The starting design was an 88-residue helical minibinder set against the pyocin activator protein PrtN from Alteromonadales. All structures and verdicts on binding here came from computed models of the interface, and none was checked by experiment.

Target sequence: MHGDIDEDIERLAHALERDLYEVYKTPMLSGEKLQMALGFSSLDAYRQALTRKKLPVPVFRLEDRHGYYALVKDVATWLATQAVNARRDNIKRK

Starting design: SERARRAARRLLSQLDFLLEKIRRAEGDERARGRIVRLAIFYVYAEANLFSEEDKERLFEIAEKGSESPEEFVRQSRRLREVLERIAS

Structure prediction before any mutation:
Amino acid sequence: MHGDIDEDIERLAHALERDLYEVYKTPMLSGEKLQMALGFSSLDAYRQALTRKKLPVPVFRLEDRHGYYALVKDVATWLATQAVNARRDNIKRK
Amino acid sequence: SERARRAARRLLSQLDFLLEKIRRAEGDERARGRIVRLAIFYVYAEANLFSEEDKERLFEIAEKGSESPEEFVRQSRRLREVLERIAS
Repeated sequence: MHGDIDEDIERLAHALERDLYEVYKTPMLSGEKLQMALGFSSLDAYRQALTRKKLPVPVFRLEDRHGYYALVKDVATWLATQAVNARRDNIKRK
Repeated sequence: SERARRAARRLLSQLDFLLEKIRRAEGDERARGRIVRLAIFYVYAEANLFSEEDKERLFEIAEKGSESPEEFVRQSRRLREVLERIAS
């Protein structure tokens, strides 16, 4: 059973996943693509967050590939969550 | 505040990147619409880090920009001006 906030997040995350795929053309992101998708203003900021394990989404390694990856689905869920919560907080203040 | 300035810088970087993607998607209105929606939700995601006045202004700009890709491009100039002021 989901509340109204969970339903809004789930619906938006599904839509934003398609939007992210439109931009990045891949179901998994790493490197500069992941940096941009998470909104880091520089690669250095992203690398520091990665090293400190402070990224807002799960990351993983792939066998025989360099670097860390995140699923576009997880980035979309994170973005939807942030956006819905920000809008909900604004409504409560009124 | 320093958190607001950093958020504005993140959004400016995102805006530059996504505007280029919109330009490259000329003639593909479905793709352009998806990229515009993505850009607008990045603005929403950072909104709580800004002052109430700036948040209200950014929401107004984002709402107008959501009407079409052409309108988003026009509104992006206002969006940039607000973000640059916050980031200064």

Binder helix 2 supplied most of the interface, running from target D19 and E22, across a nonpolar patch around target L16, L20 and L79, to target R87 and D89. Helix 1 lay against target V23, Y24 and M36, and helix 3 reached target N90 and R93. Each design applied swaps to the best binder so far, the incumbent. Residues below belong to the binder unless marked as the target's.

The first design, Y42F/S76A, was strongly disfavored by the calculation. In helix 2, Y42 had rested against target A37 and L79 and hydrogen-bonded to the backbone of that alanine, while S76 in helix 4 had no consistent contact. No reliable placement emerged for the variant. Loss of the tyrosine hydroxyl was a plausible cause, but the two swaps were not separated.

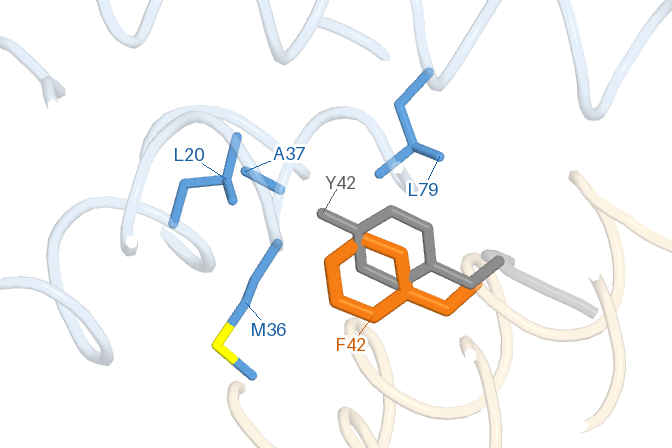
Y42F, with the old side chain in gray, the new one in orange, and target L20, M36, A37 and L79 in blue. Each close-up shows one of several predicted models, with close polar atoms joined by dashes; the description keeps to bonds found in a majority of the models.

With N48D, predicted affinity decreased. N48, in helix 2, had touched target A86 and hydrogen-bonded to target D89. Aspartate kept the first contact but replaced the hydrogen bond with two neighboring negative charges, whose repulsion probably explained the decline.

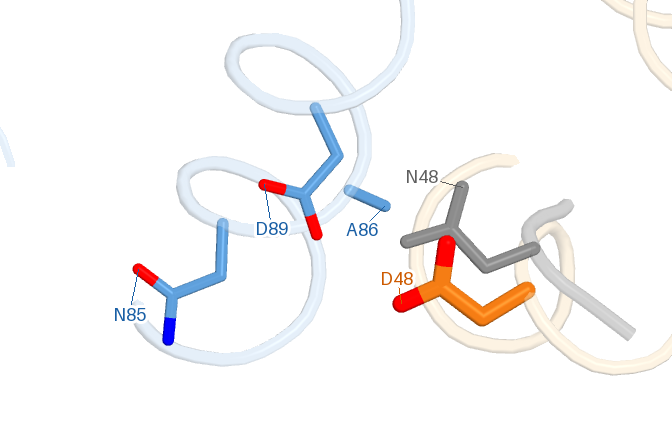
N48D beside target N85, A86 and D89.

K21E/Y44F made the modelled interaction much weaker. K21 in helix 1 had leaned on target V23, which glutamate only grazed, and L18 lost its contact with that valine too. In helix 2, F44 met target A83 and R87 as the tyrosine had. The contacts cast suspicion on K21E, although this pair alone could not assign the loss.

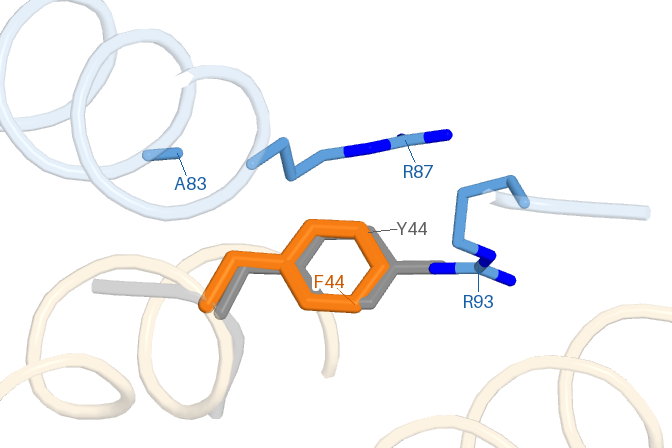
Y44F with target A83, R87 and R93.

F41V was predicted to stabilize the complex, and this design became the incumbent. In the middle of helix 2, phenylalanine had contacted target L12, L16 and A83, whereas valine sat against target L16 and L79. The smaller, branched side chain may have fitted more comfortably between these leucines while keeping the contact nonpolar.

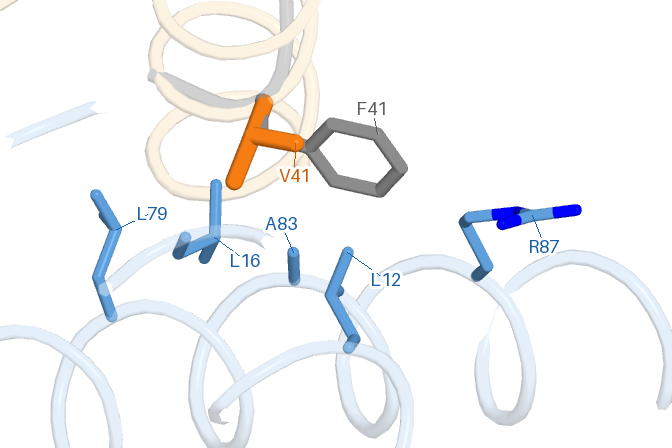
F41V among target L12, L16, L79 and A83.

Y42F, made alone on the new incumbent, sharply decreased predicted affinity. Phenylalanine still touched target L79 but lost both the contact with target A37 and the hydrogen bond to its backbone. Farther along the helix, R34 lost its salt bridge to target E22. Since the swap removed only a hydroxyl, that group appeared to anchor helix 2, and new contacts from R10 to the target loop around G39 did not compensate.

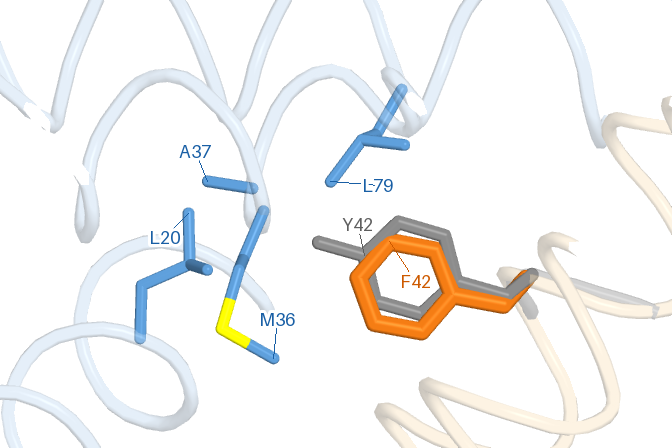
Y42F near target M36, A37 and L79.

E52W was predicted to be neutral and was not kept. This helix 3 position exchanged a salt bridge with target R93 for tryptophan contacts with target N90 and R93. The two interactions may have been of similar worth, or neither mattered much.

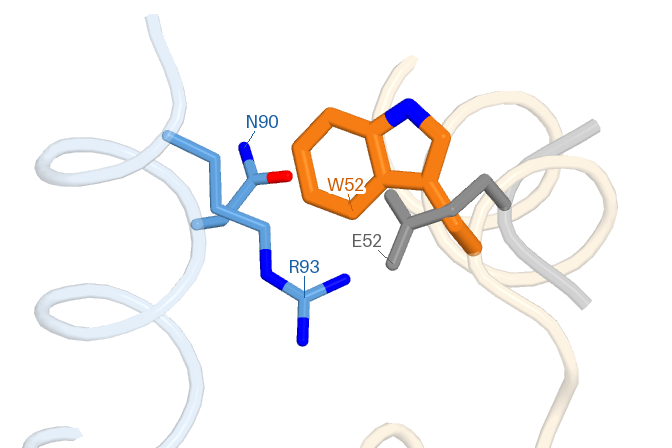
E52W alongside target N90 and R93.

The calculation heavily disfavored L38H/F59L. L38 in helix 2 had nestled against target D19 and L20, and F59 in helix 3 against target N90, but the variant could not be placed with confidence. Polar histidine may have been ill suited to the edge of the nonpolar patch, though its effect could not be told apart from the loss of the ring at position 59.

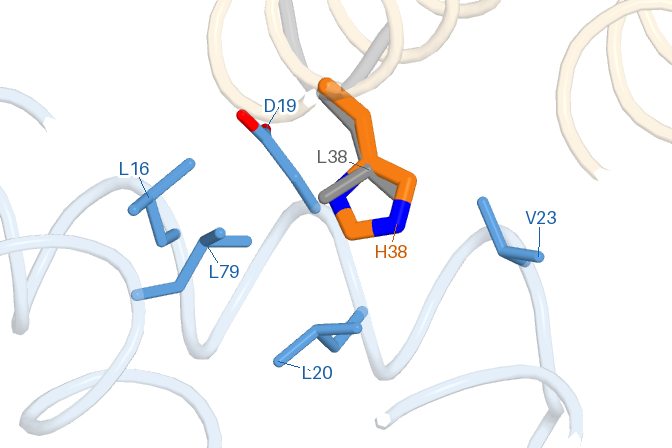
L38H among target L16, D19, L20 and V23.

Y44F by itself left predicted affinity essentially unchanged, so tyrosine stayed. Either ring lay against target A83 and R87, and the hydroxyl seemed dispensable here. This also pointed to K21E as the damaging half of K21E/Y44F, although that pair had been tried before F41V was adopted.

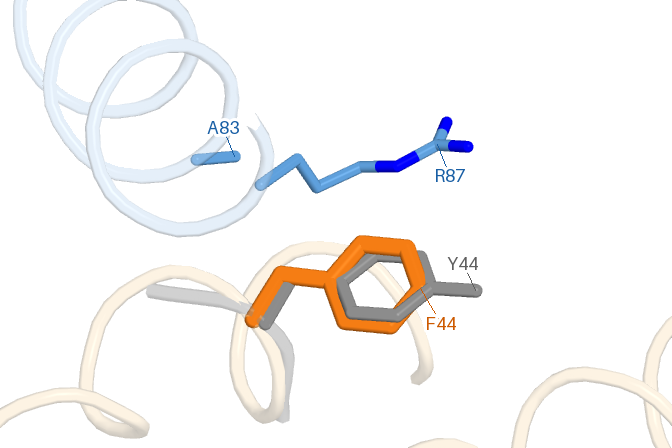
Y44F next to target A83 and R87.

The modelled interaction got stronger with S13V/F59W, and both swaps joined F41V in the incumbent. S13 in helix 1 had made no lasting contact, whereas valine reached target M36 and S41. Tryptophan at position 59 touched target N90, as phenylalanine had. Added nonpolar surface against the methionine offered a likely explanation, but this design did not isolate it.

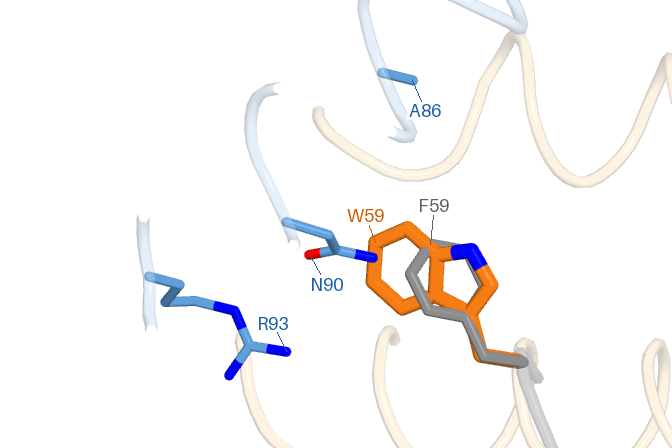
F59W with target A86, N90 and R93.

Q14N was neither favored nor disfavored by the calculation, and the incumbent stood. Q14 in helix 1 had hydrogen-bonded to the backbone of target M36, which asparagine, shorter by one carbon, scarcely reached. That bond apparently contributed little, in contrast to the backbone bond made by Y42.

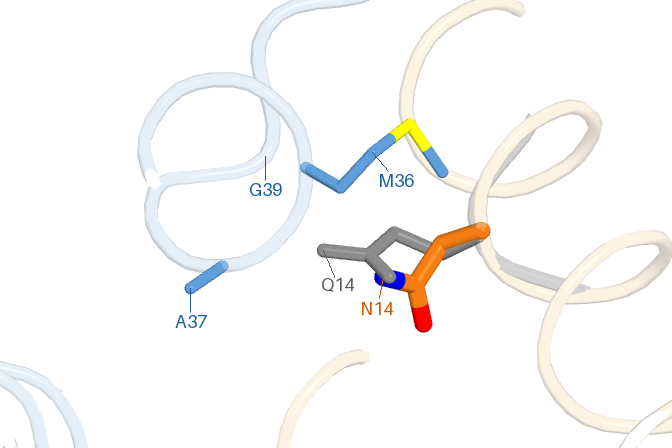
Q14N beside target M36, A37 and G39.

K21E/R37S was predicted to destabilize the complex severely. Glutamate again all but lost contact with target V23. In helix 2, R37 had touched target A15 and formed a salt bridge with target D19, which serine merely brushed. V13 also came away from target S41. Both swaps removed positive charge near an acidic stretch of the target, so both may have contributed.

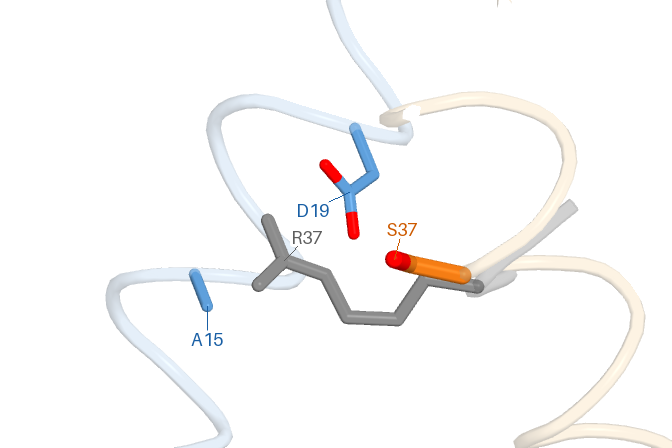
R37S opposite target A15 and D19.

K55R made no appreciable difference to predicted affinity and was set aside. The helix 3 lysine had sat near the positive charge of target R93. Arginine added a hydrogen bond and close contact with target N90 but retained that like-charge pairing, and the extra contacts brought no evident benefit.

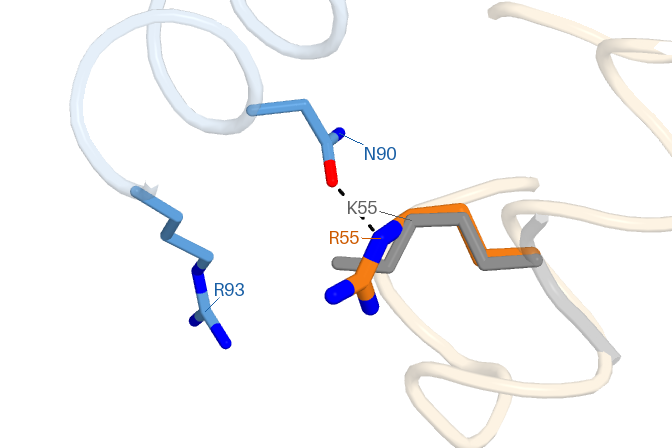
K55R near target N90 and R93.

L38Y was predicted to be highly deleterious. Where leucine had contacted target D19 and L20, tyrosine spread across target L20, V23, Y24 and L79 and hydrogen-bonded to target Y24. K21, R37 and V41 gained contacts as well, so the contacts did not explain the result. One possibility was that the bulky ring could be accommodated only with strain.

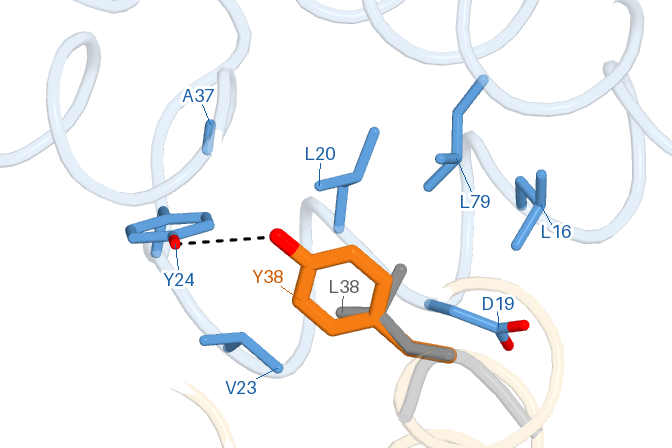
L38Y among target D19, L20, V23, Y24 and L79.

With E56A, the modelled interaction held steady, and glutamate was retained. Neither side chain at this helix 3 position engaged the target consistently in this comparison, which fitted the lack of an effect.

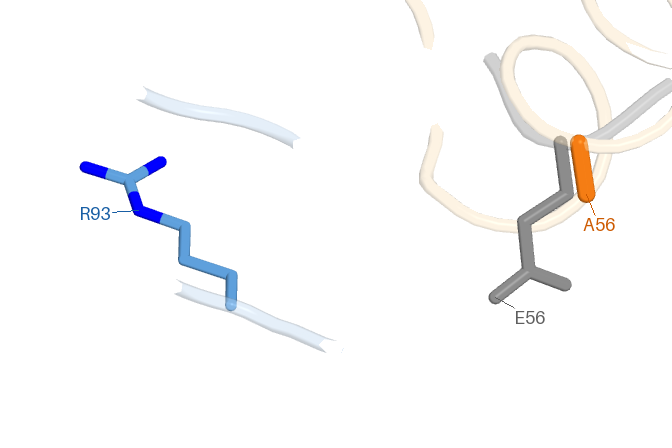
E56A with target R93.

The reversion W59F was predicted to be neutral, and the incumbent kept its tryptophan. Both aromatic side chains rested on target N90. Because undoing F59W cost nothing discernible, the earlier gain from S13V/F59W most likely came from the valine.

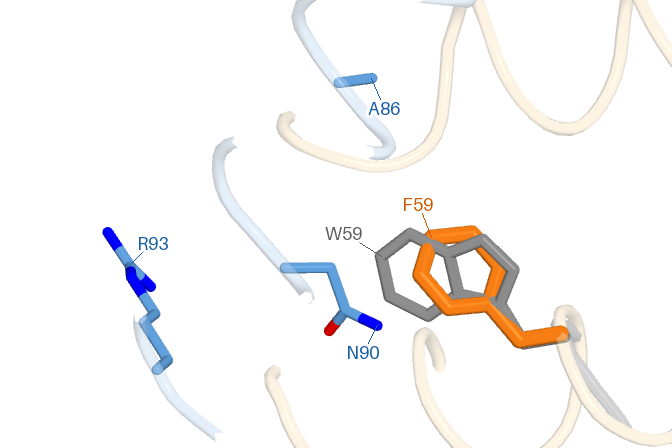
W59F beside target A86, N90 and R93.

Predicted affinity decreased steeply with I35Y. Tyrosine contacted target E22 and V23 from helix 2, just as isoleucine had, but its neighbors were disturbed. L18 and K21 both lost target V23, and the salt bridge of R34 moved from target E22 to target D19. The larger ring probably crowded the place where helices 1 and 2 closed around the target valine.

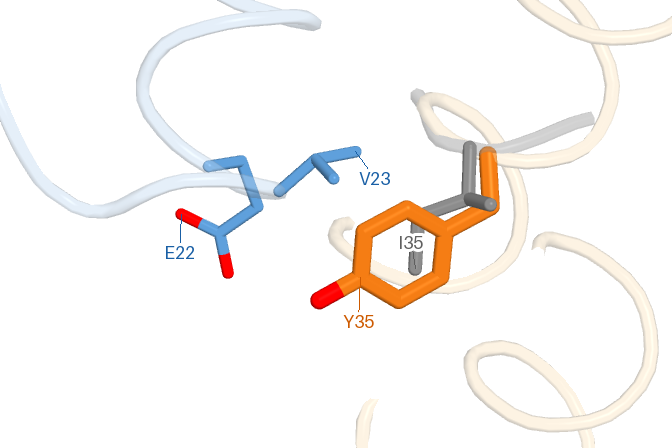
I35Y against target E22 and V23.

Y44F/W59F left the modelled interaction about as strong as before and was not adopted. Position 44 still touched target A83 and position 59 still touched target N90, while V41 picked up target L12. These conservative aromatic swaps were thus tolerated together as they had been singly.

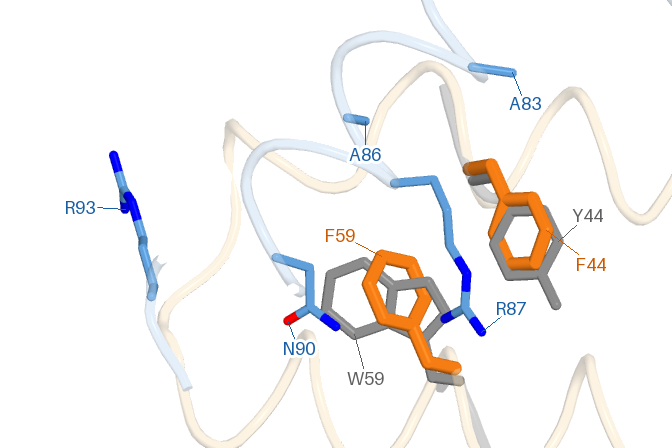
Y44F/W59F with target A83, A86, R87 and N90.

Y44E increased predicted affinity and was carried into the incumbent. The tyrosine had by then been resting only on target A83, whereas glutamate lay along target R87 and formed a salt bridge with it. Nearby, W59 gained a contact with target A86 as N48 lost one. Given that phenylalanine had been neutral here, the gain probably came from pairing a negative charge with the arginine.

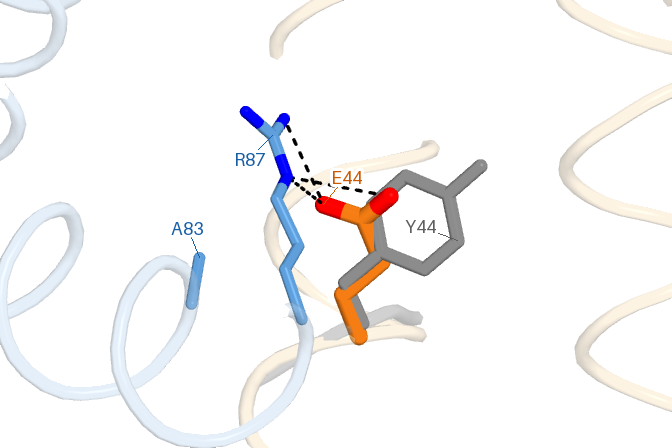
Y44E next to target A83 and R87.

I35L weakened the modelled interaction. Isoleucine had contacted target E22 and V23, but leucine only skimmed the valine. L18 also lost target V23, and A31 lost target E22. Since the two side chains are the same size, this result and that of I35Y suggested that the site depended on the particular branched shape of isoleucine.

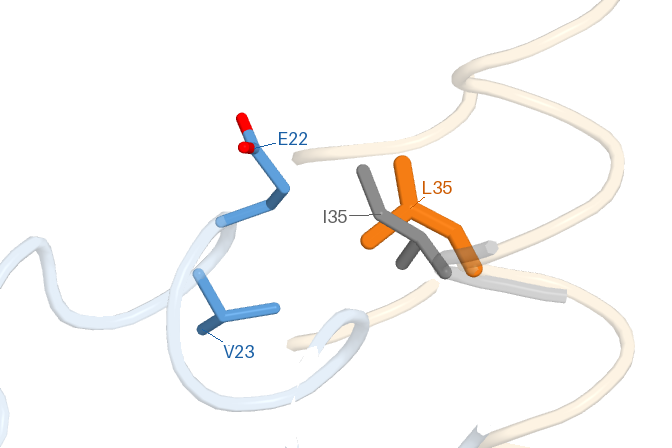
I35L against target E22 and V23.

The best design overall was S13V/F41V/Y44E/F59W. Its interface was modelled with confidence, and the calculation favored it far above the starting design.

Final sequence: SERARRAARRLLVQLDFLLEKIRRAEGDERARGRIVRLAIVYVEAEANLFSEEDKERLWEIAEKGSESPEEFVRQSRRLREVLERIAS

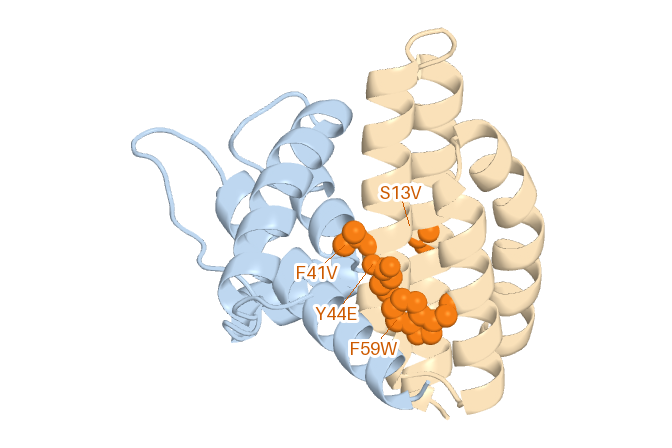
The whole final complex, with the target in pale blue, the binder in pale orange, and side chains that differ from the start as orange spheres.

Against PrtN, the predictions favored a binder whose helix 2 combined a compact nonpolar center with matched polar groups on either side. The center called for isoleucine at 35 against target V23, leucine at 38 against target L20, valine at 41 between target L16 and L79, and tyrosine at 42 to bond with the backbone of target A37. Toward one end, glutamate at 44 suited target R87, and neutral asparagine at 48 suited target D89. Toward the other, the results supported keeping K21 and R37 positive near the target's acidic stretch, though neither was changed alone. Valine at 13 appeared to add a useful contact with target M36, while helix 3 tolerated varied side chains. The changes to avoid were tyrosine at 35 or 38, leucine at 35, loss of the hydroxyl at 42, and negative charge at 48 and probably at 21.